# A nanobody against a Sulfobacillus DUF6504 protein

The target is a DUF6504 domain-containing protein from Sulfobacillus, possibly just one domain of it. Every structure and change in binding here comes from computational prediction, and nothing has been measured.

Target sequence: MKLLTAVWVSGQVPQKFFWNQRMIAIRRIIDYWRDIGEWWLDEPELWFWRVEGSDRGVYELAWNPEKNQWWLYHVYD

Starting nanobody: EVQLVESGGGVVQPGGSLRLSCVASRISISNNEMAWYRQTPGNQRDWLATIFLNGPPIYADSVKGRFTVSRDNAKNTVYLQMNSLRPEDTALYYCRDHDYKYWGQGTLVTVSS

This is the structural model for those sequences.
Amino acid sequence: MKLLTAVWVSGQVPQKFFWNQRMIAIRRIIDYWRDIGEWWLDEPELWFWRVEGSDRGVYELAWNPEKNQWWLYHVYD
Amino acid sequence: EVQLVESGGGVVQPGGSLRLSCVASRISISNNEMAWYRQTPGNQRDWLATIFLNGPPIYADSVKGRFTVSRDNAKNTVYLQMNSLRPEDTALYYCRDHDYKYWGQGTLVTVSS
């Protein structure tokens, strides 16, 4: 997983994010859930989003509400 | 076992409105986040909206401003009010308890002239 430097949101819903030197717009949200973060990182319950990007990639984004940080948790083929 | 039963789907013209219902049994919706999804043939389900225990609901951009999720805890029912319907809203609509992996059978909405 990697810290994202820029994620744009509207009403708490992610809209686009910067990854791999590109802006990726979110075309659709496939799923949303909350789950415990990594216990060894002392993370709170995170907000997970599985999304399809403008590049047709499928990504899992996670928001840490305590630190107001976004993470890229998974990139699907 | 938990059961979620969607209803209220039907055929409607573009620009029309429908209200979907999701009646839950064996769980109390007052203790759970509830969500709406939809699916077209050959595609994955798309998340549409989540209603939390506390705080305002959240919506996918494709439906924000047109759809409204609400709940009636006394009736153990979640609603999806759909306004300004478009042909691309044609789908099988599901409700879901976010804390569990149960899906209902869905209710079909067809928007066509």

Residues are numbered sequentially along each chain, without an antibody numbering scheme.

The starting design sits against the target's strands and leans heavily on its framework. Binder W47 lies among the target's V13, I29, Y32 and W49, pairing backbone to backbone with I29. Binder Y37 hydrogen-bonds to target D31, Q44 rests on target I30, and D46 forms a salt bridge with target R28. Binder D61 and K64 hydrogen-bond to the target's Q15 and S10, respectively.

In CDR2, T50, F52 and I58 cover an aromatic patch made of the target's Y32, W47 and W49. Salt bridges link E33 in CDR1 to target R34, and R96 in CDR3 to target D31.

Every swap is in the binder. Each trial is built on and compared with the current lead, the best design so far, which is initially the starting one.

## CDR2 and the aromatic patch

Trial 1. Carrying I58L, the binder forms a predicted interaction with the target that matches that of the current lead. Leucine keeps isoleucine's contact with target W49 and also reaches target W47. The isomers seem to cover these rings about equally well, and I58 stays.

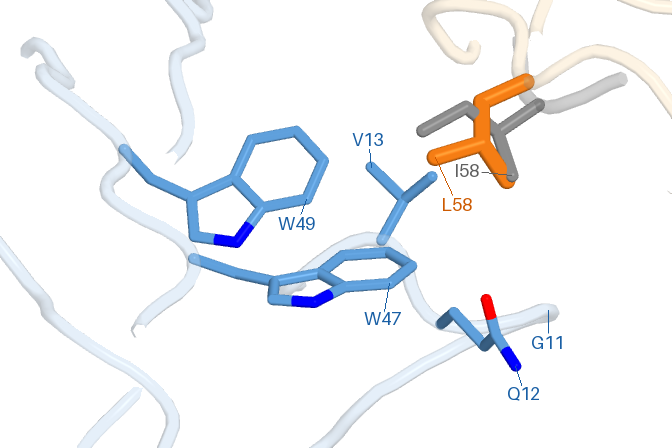
I58L near target V13, W47 and W49, with the old side chain gray, the new one orange and target residues blue. Dashes in these pictures mark polar contacts in a single prediction; only those that persist from model to model count as bonds in the text.

Trial 2. The T50W+F52W+H98I variant shows poorer predicted binding and is dropped. In the lead, T50 and F52 lie against target Y32, while H98 grazes the target's Y32 and W33. The variant has no reliable placement. Neighboring tryptophans may crowd Y32, though the swaps cannot be judged separately.

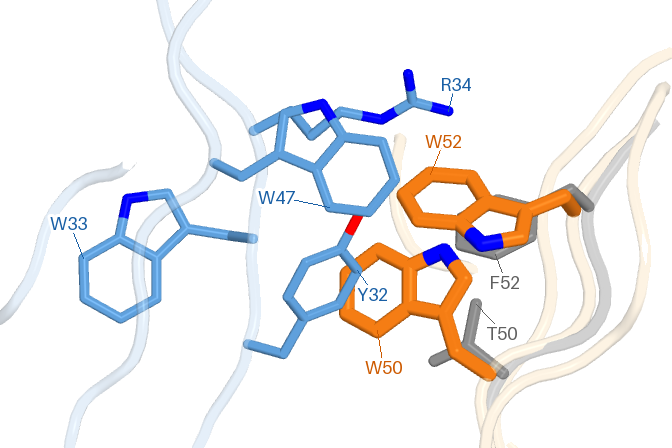
F52W and T50W near target Y32, R34 and W47, with the variant laid onto the earlier pose.

Trial 3. E33K+F52L+R96N, applied to this binder, yields a looser predicted binder of the target and is set aside. Its position is uncertain, but lysine would bring a like charge to target R34, and asparagine cannot keep the salt bridge to target D31. Those changes could mask any effect of shrinking residue 52.

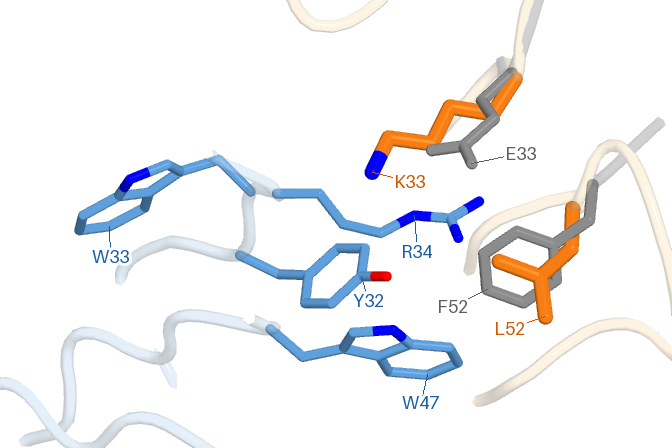
F52L and E33K near target Y32, R34 and W47, with the variant laid onto the earlier pose.

## CDR3 and the target's D31

Trial 4. Carrying D99R+Y100R, the binder forms a stronger predicted interaction than the current lead, and both swaps are kept. Neither old residue has a stable contact, nor does the new R99. R100, however, forms a salt bridge with target D31 and lies against target W33, despite the like charge of target R50 nearby. That makes R100 a plausible contributor, although the pair is tested together.

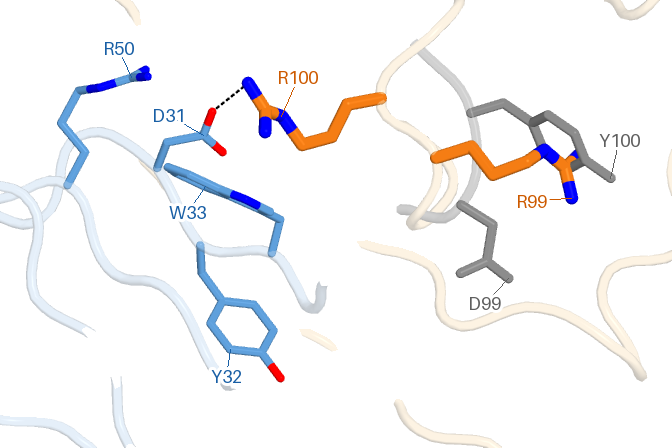
Y100R and D99R near target D31, W33 and R50, with the old binder laid onto the new pose.

## The loops around the target's Y32 and R34

Trial 5. The I58L variant of this lead shows essentially unchanged predicted binding, so I58 remains. Either side chain rests on target W49, and binder F52 loses its contact with target W47 without an evident cost.

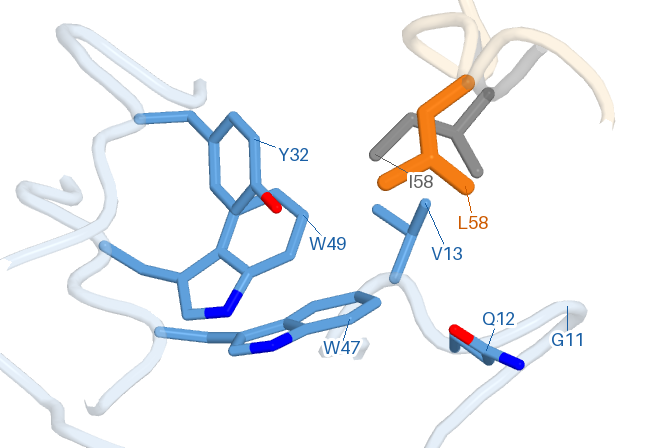
I58L beside target V13, Y32, W47 and W49.

Trial 6. E33P+Y59F yields a looser predicted binder and is discarded. Y59 only brushes target V13, whereas E33 holds the salt bridge to target R34. With no dependable pose the cause is open, but proline both removes that charge and constrains the CDR1 backbone.

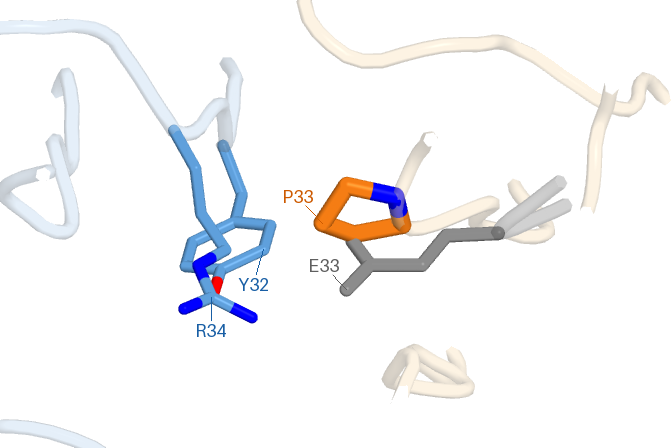
E33P beside target Y32 and R34.

Trial 7. Carrying F52L, the binder forms a stronger predicted interaction and becomes the current lead. Phenylalanine lies against the target's Y32 and W47, while leucine keeps only Y32. Added contact therefore cannot explain the gain. Perhaps the smaller, more flexible side chain fits more easily beside the target's rings.

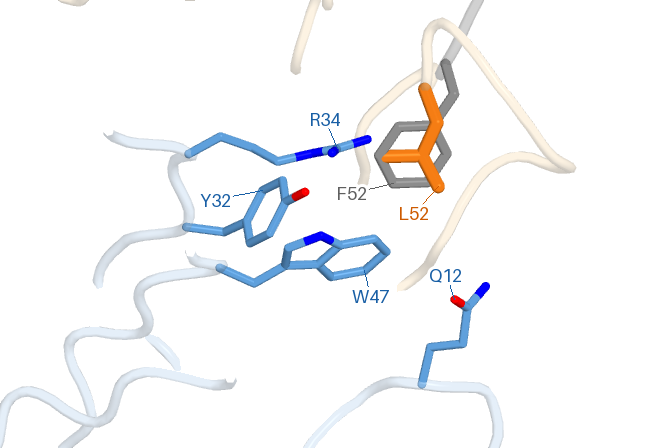
F52L among target Q12, Y32, R34 and W47.

Trial 8. The L52F+I58F variant shows much poorer predicted binding and is not kept. It reverses the previous swap and puts another ring where I58 meets the target's Y32 and W49. No clear pose emerges, and crowding of the aromatic patch is one possible reason.

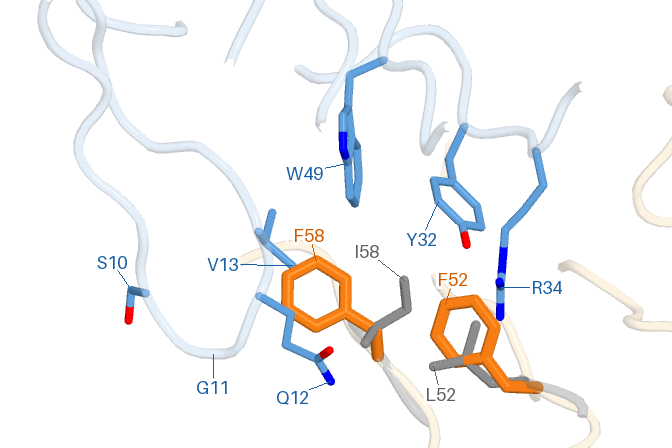
I58F and L52F near target Q12, Y32 and W49, with the variant laid onto the earlier pose.

Trial 9. E33Y+T50I+R100F yields a far looser predicted binder, leaving the lead as it is. The swaps remove the charges that pair with the target's R34 and D31 and enlarge the residue against target Y32. The variant cannot be placed with confidence, and any of these could contribute.

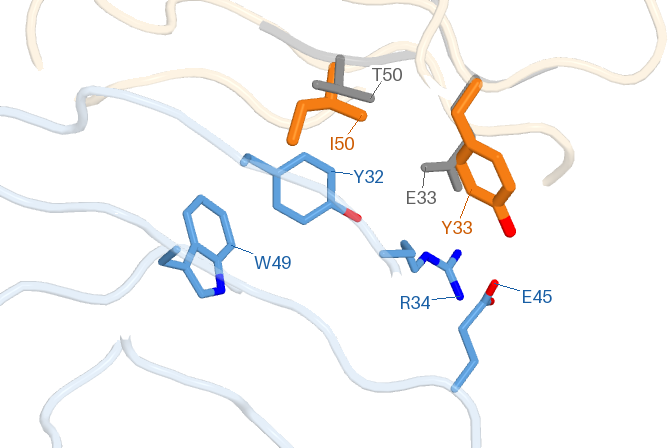
E33Y and T50I near target Y32 and R34, with the variant laid onto the earlier pose.

Trial 10. Carrying L52I+R100F, the binder forms a weaker predicted interaction, and neither swap is retained. Where leucine sits against target Y32, isoleucine, which branches closer to the backbone, only skims that ring and its neighbors. F100 loses arginine's hold on the target's D31 and W33 and finds no lasting replacement. Either loss could matter.

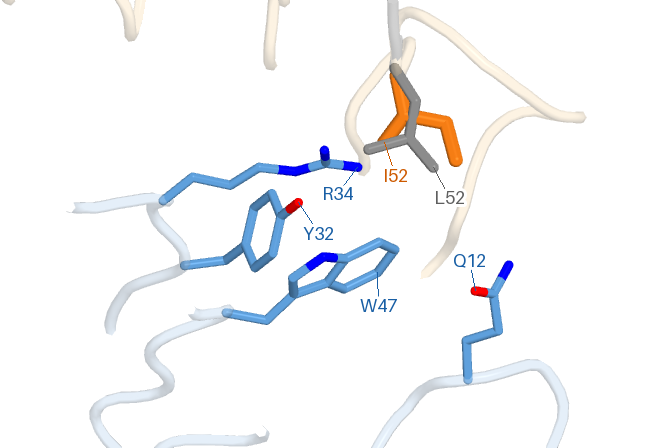
L52I among target Q12, Y32, R34 and W47.

Trial 11. The E33D variant shows poorer predicted binding, so E33 stays. Aspartate preserves the salt bridge to target R34 and hydrogen-bonds to target Y32, but gives up glutamate's close fit along R34. In this setting, the shorter side chain may cost more than the hydrogen bond returns.

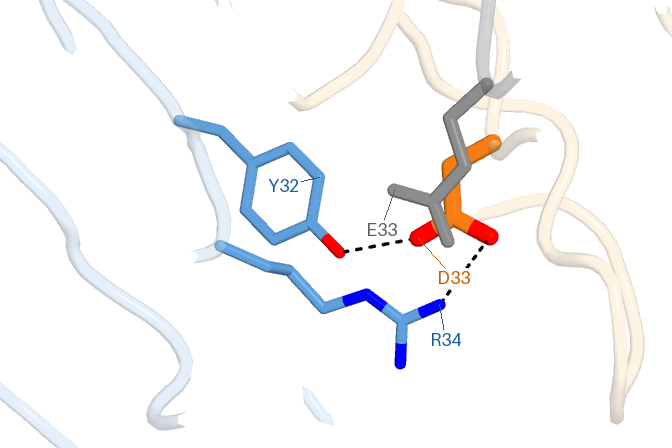
E33D beside target Y32 and R34.

Trial 12. T50A+L52Y+Y59W yields a much looser predicted binder and is dropped. T50 and L52 both touch target Y32, and the swaps trim the former while giving the latter a ring. They also enlarge residue 59, which grazes target V13. The placement is too uncertain to single out a cause.

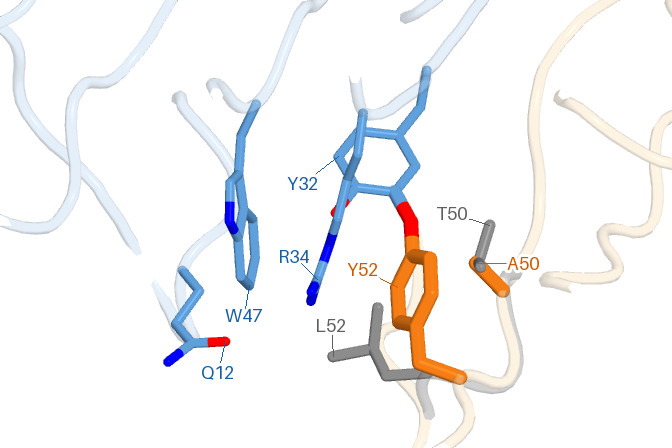
L52Y and T50A near target Y32, R34 and W47.

Trial 13. Carrying E33W+L52F+R96T, the binder forms a far weaker predicted interaction, and the lead stands. As in trial 3, the charges that E33 and R96 present to the target's R34 and D31 are gone, and no trustworthy pose results. Phenylalanine at 52, already disfavored relative to leucine, may add to the loss.

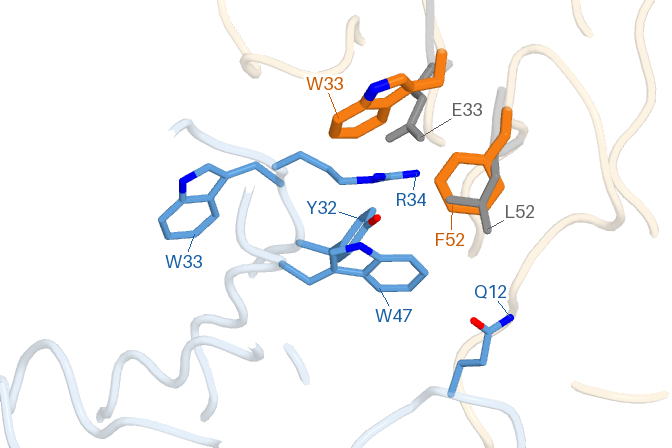
E33W and L52F near target Y32, R34 and W47, with the variant laid onto the earlier pose.

## CDR2 and the target's Q12 loop

Trial 14. The T50V+I58L variant shows better predicted binding and becomes the current lead. Valine replaces threonine's hydroxyl with a methyl group, which may suit the ring of target Y32. L58 keeps target W49 and trades Y32 for the target's Q12 and V13. The earlier neutrality of I58L points toward valine, but those trials had F52, so the credit remains uncertain.

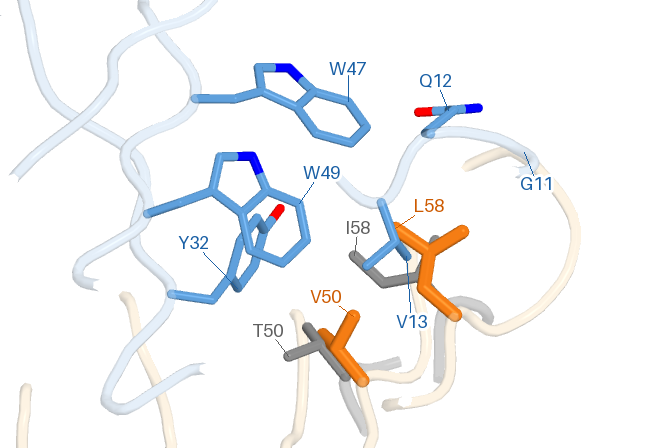
I58L and T50V near target Q12, V13, Y32 and W49.

Trial 15. E33D+L53E+P56N yields a tighter predicted binder, and all three swaps are carried forward. Like E33 in the preceding lead, D33 bonds to the target's Y32 and R34, and it also nestles against Y32. N56 adds a hydrogen bond to target Q12 that proline does not make, while residue 53 has no regular partner before or after.

Elsewhere, binder R99 gains a salt bridge to target E45, and binder Q44 leaves target I30. Since E33D alone is unfavorable in trial 11, the gain may come from its companions or the changed setting.

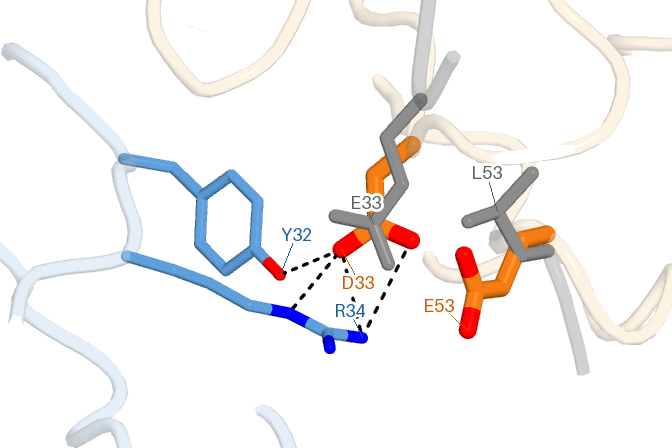
E33D and L53E, with target Y32 and R34.

## The target's E45 and the flanks of the aromatic patch

Trial 16. Carrying R99G, the binder forms a weaker predicted interaction, so R99 stays. Glycine cannot make the salt bridge to target E45. Binder D33, L52 and L58 also lose packing against the target's Y32, W47 and V13, respectively, although binder D61 gains a hydrogen bond to target Q15. The arginine may help seat the whole interface.

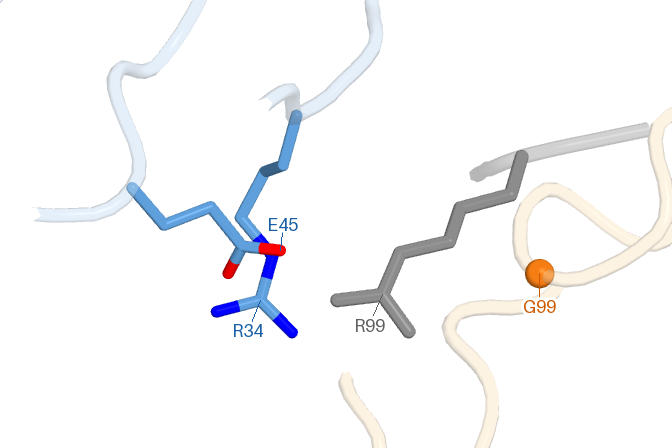
R99G near target R34 and E45.

Trial 17. The L58I+R99D variant shows much poorer predicted binding and is discarded. I58 keeps target Q12 but exchanges target V13 for target W47. D99 loses the bridge to target E45 and could repel that acid. Binder D61 again picks up target Q15, but binder D33 and Y37 lose their hydrogen bonds to target Y32. Charge reversal is a plausible cause, though it is not isolated.

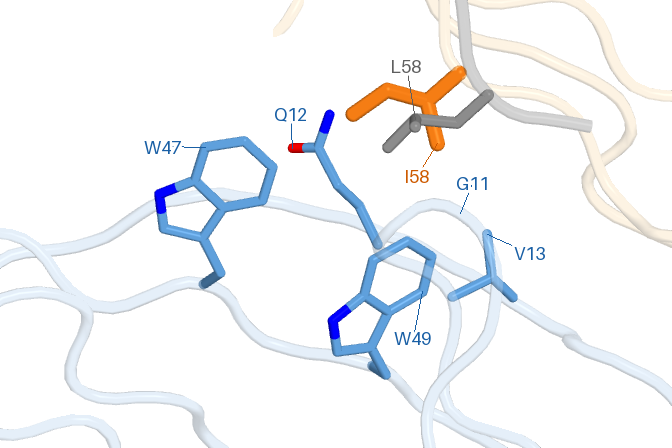
L58I near target Q12, V13, W47 and W49.

Trial 18. L58Q yields a looser predicted binder and is not adopted. Glutamine still touches the target's Q12 and V13 and adds a hydrogen bond to the Q12 backbone. However, binder N56 loses its own bond to Q12, and binder D33 no longer packs against target Y32. The amide may simply displace an existing bond while bringing polarity to a largely nonpolar spot.

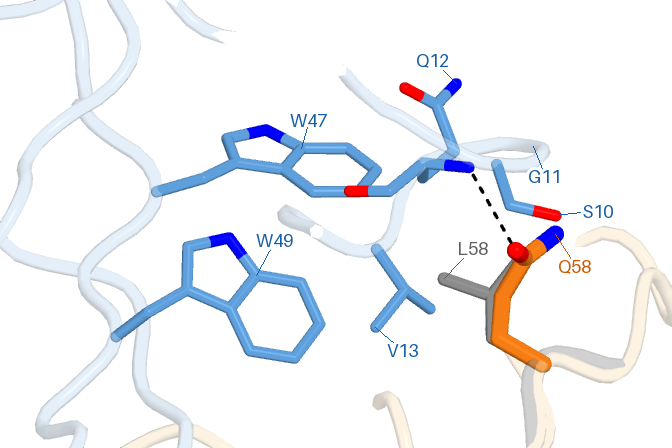
L58Q near target Q12, V13 and W49.

Trial 19. Carrying L52F+Y59W, the binder forms a far weaker predicted interaction, and the lead is retained. F52 extends leucine's contact with target W47 to the target's Q12, Y32 and W49, while W59 loses tyrosine's faint touch on target V13. Binder W47 gains contact with target D31, but hydrogen bonds vanish from binder Y37 to target Y32, and from binder Q44 and R45 to target R28. The added bulk may shift the framework out of position.

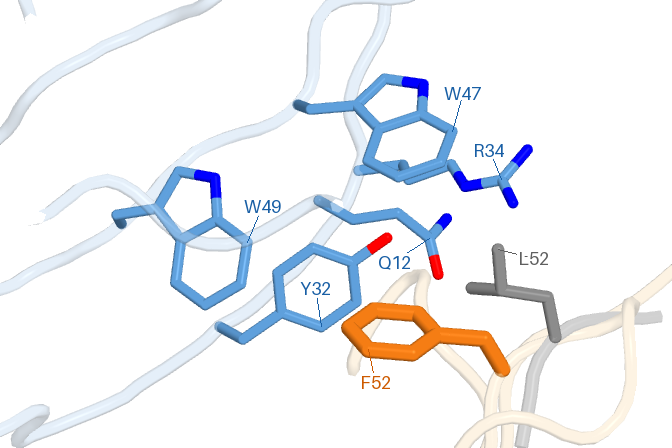
L52F among target Q12, Y32, W47 and W49.

## What the target wants

The best design overall is the lead from trial 15, carrying E33D+T50V+F52L+L53E+P56N+I58L+D99R+Y100R. It has a confidently modelled interface and is predicted to bind far better than the starting design.

Final nanobody: EVQLVESGGGVVQPGGSLRLSCVASRISISNNDMAWYRQTPGNQRDWLAVILENGNPLYADSVKGRFTVSRDNAKNTVYLQMNSLRPEDTALYYCRDHRRKYWGQGTLVTVSS

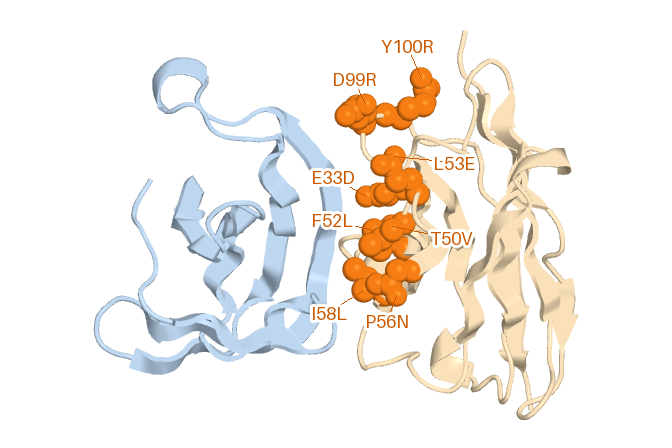
The whole final complex, with the target pale blue, the binder pale orange and side chains that differ from the start as orange spheres.

The predicted interface rests on framework residues that no trial varies. Binder W47 lies on the target's V13, I29, Y32 and W49, binder Y37 bonds to its D31 and Y32, and binder Q44, R45 and D46 hold its R28.

Around that base, the predictions favor complementary charges: an acid at binder 33 for target R34, and arginines at 96 and 99 for the target's D31 and E45. R99 has direct support from a single swap, while the choice between glutamate and aspartate at 33 is unsettled. R100 and E53 arrive in favorable combinations but have no steady contacts in the final model.

In CDR2, the predictions favor modest aliphatic side chains: valine at 50 against target Y32, leucine at 52 against target W47, and leucine at 58 against the target's Q12 and V13. Of these, L52 has the clearest support. N56 offers target Q12 a polar partner, though it is never tested alone.

The predictions disfavor phenylalanine at 52, glutamine at 58, and combinations that add large rings to CDR2 or remove the paired charges. On this surface, extra contacts alone do not ensure stronger predicted binding.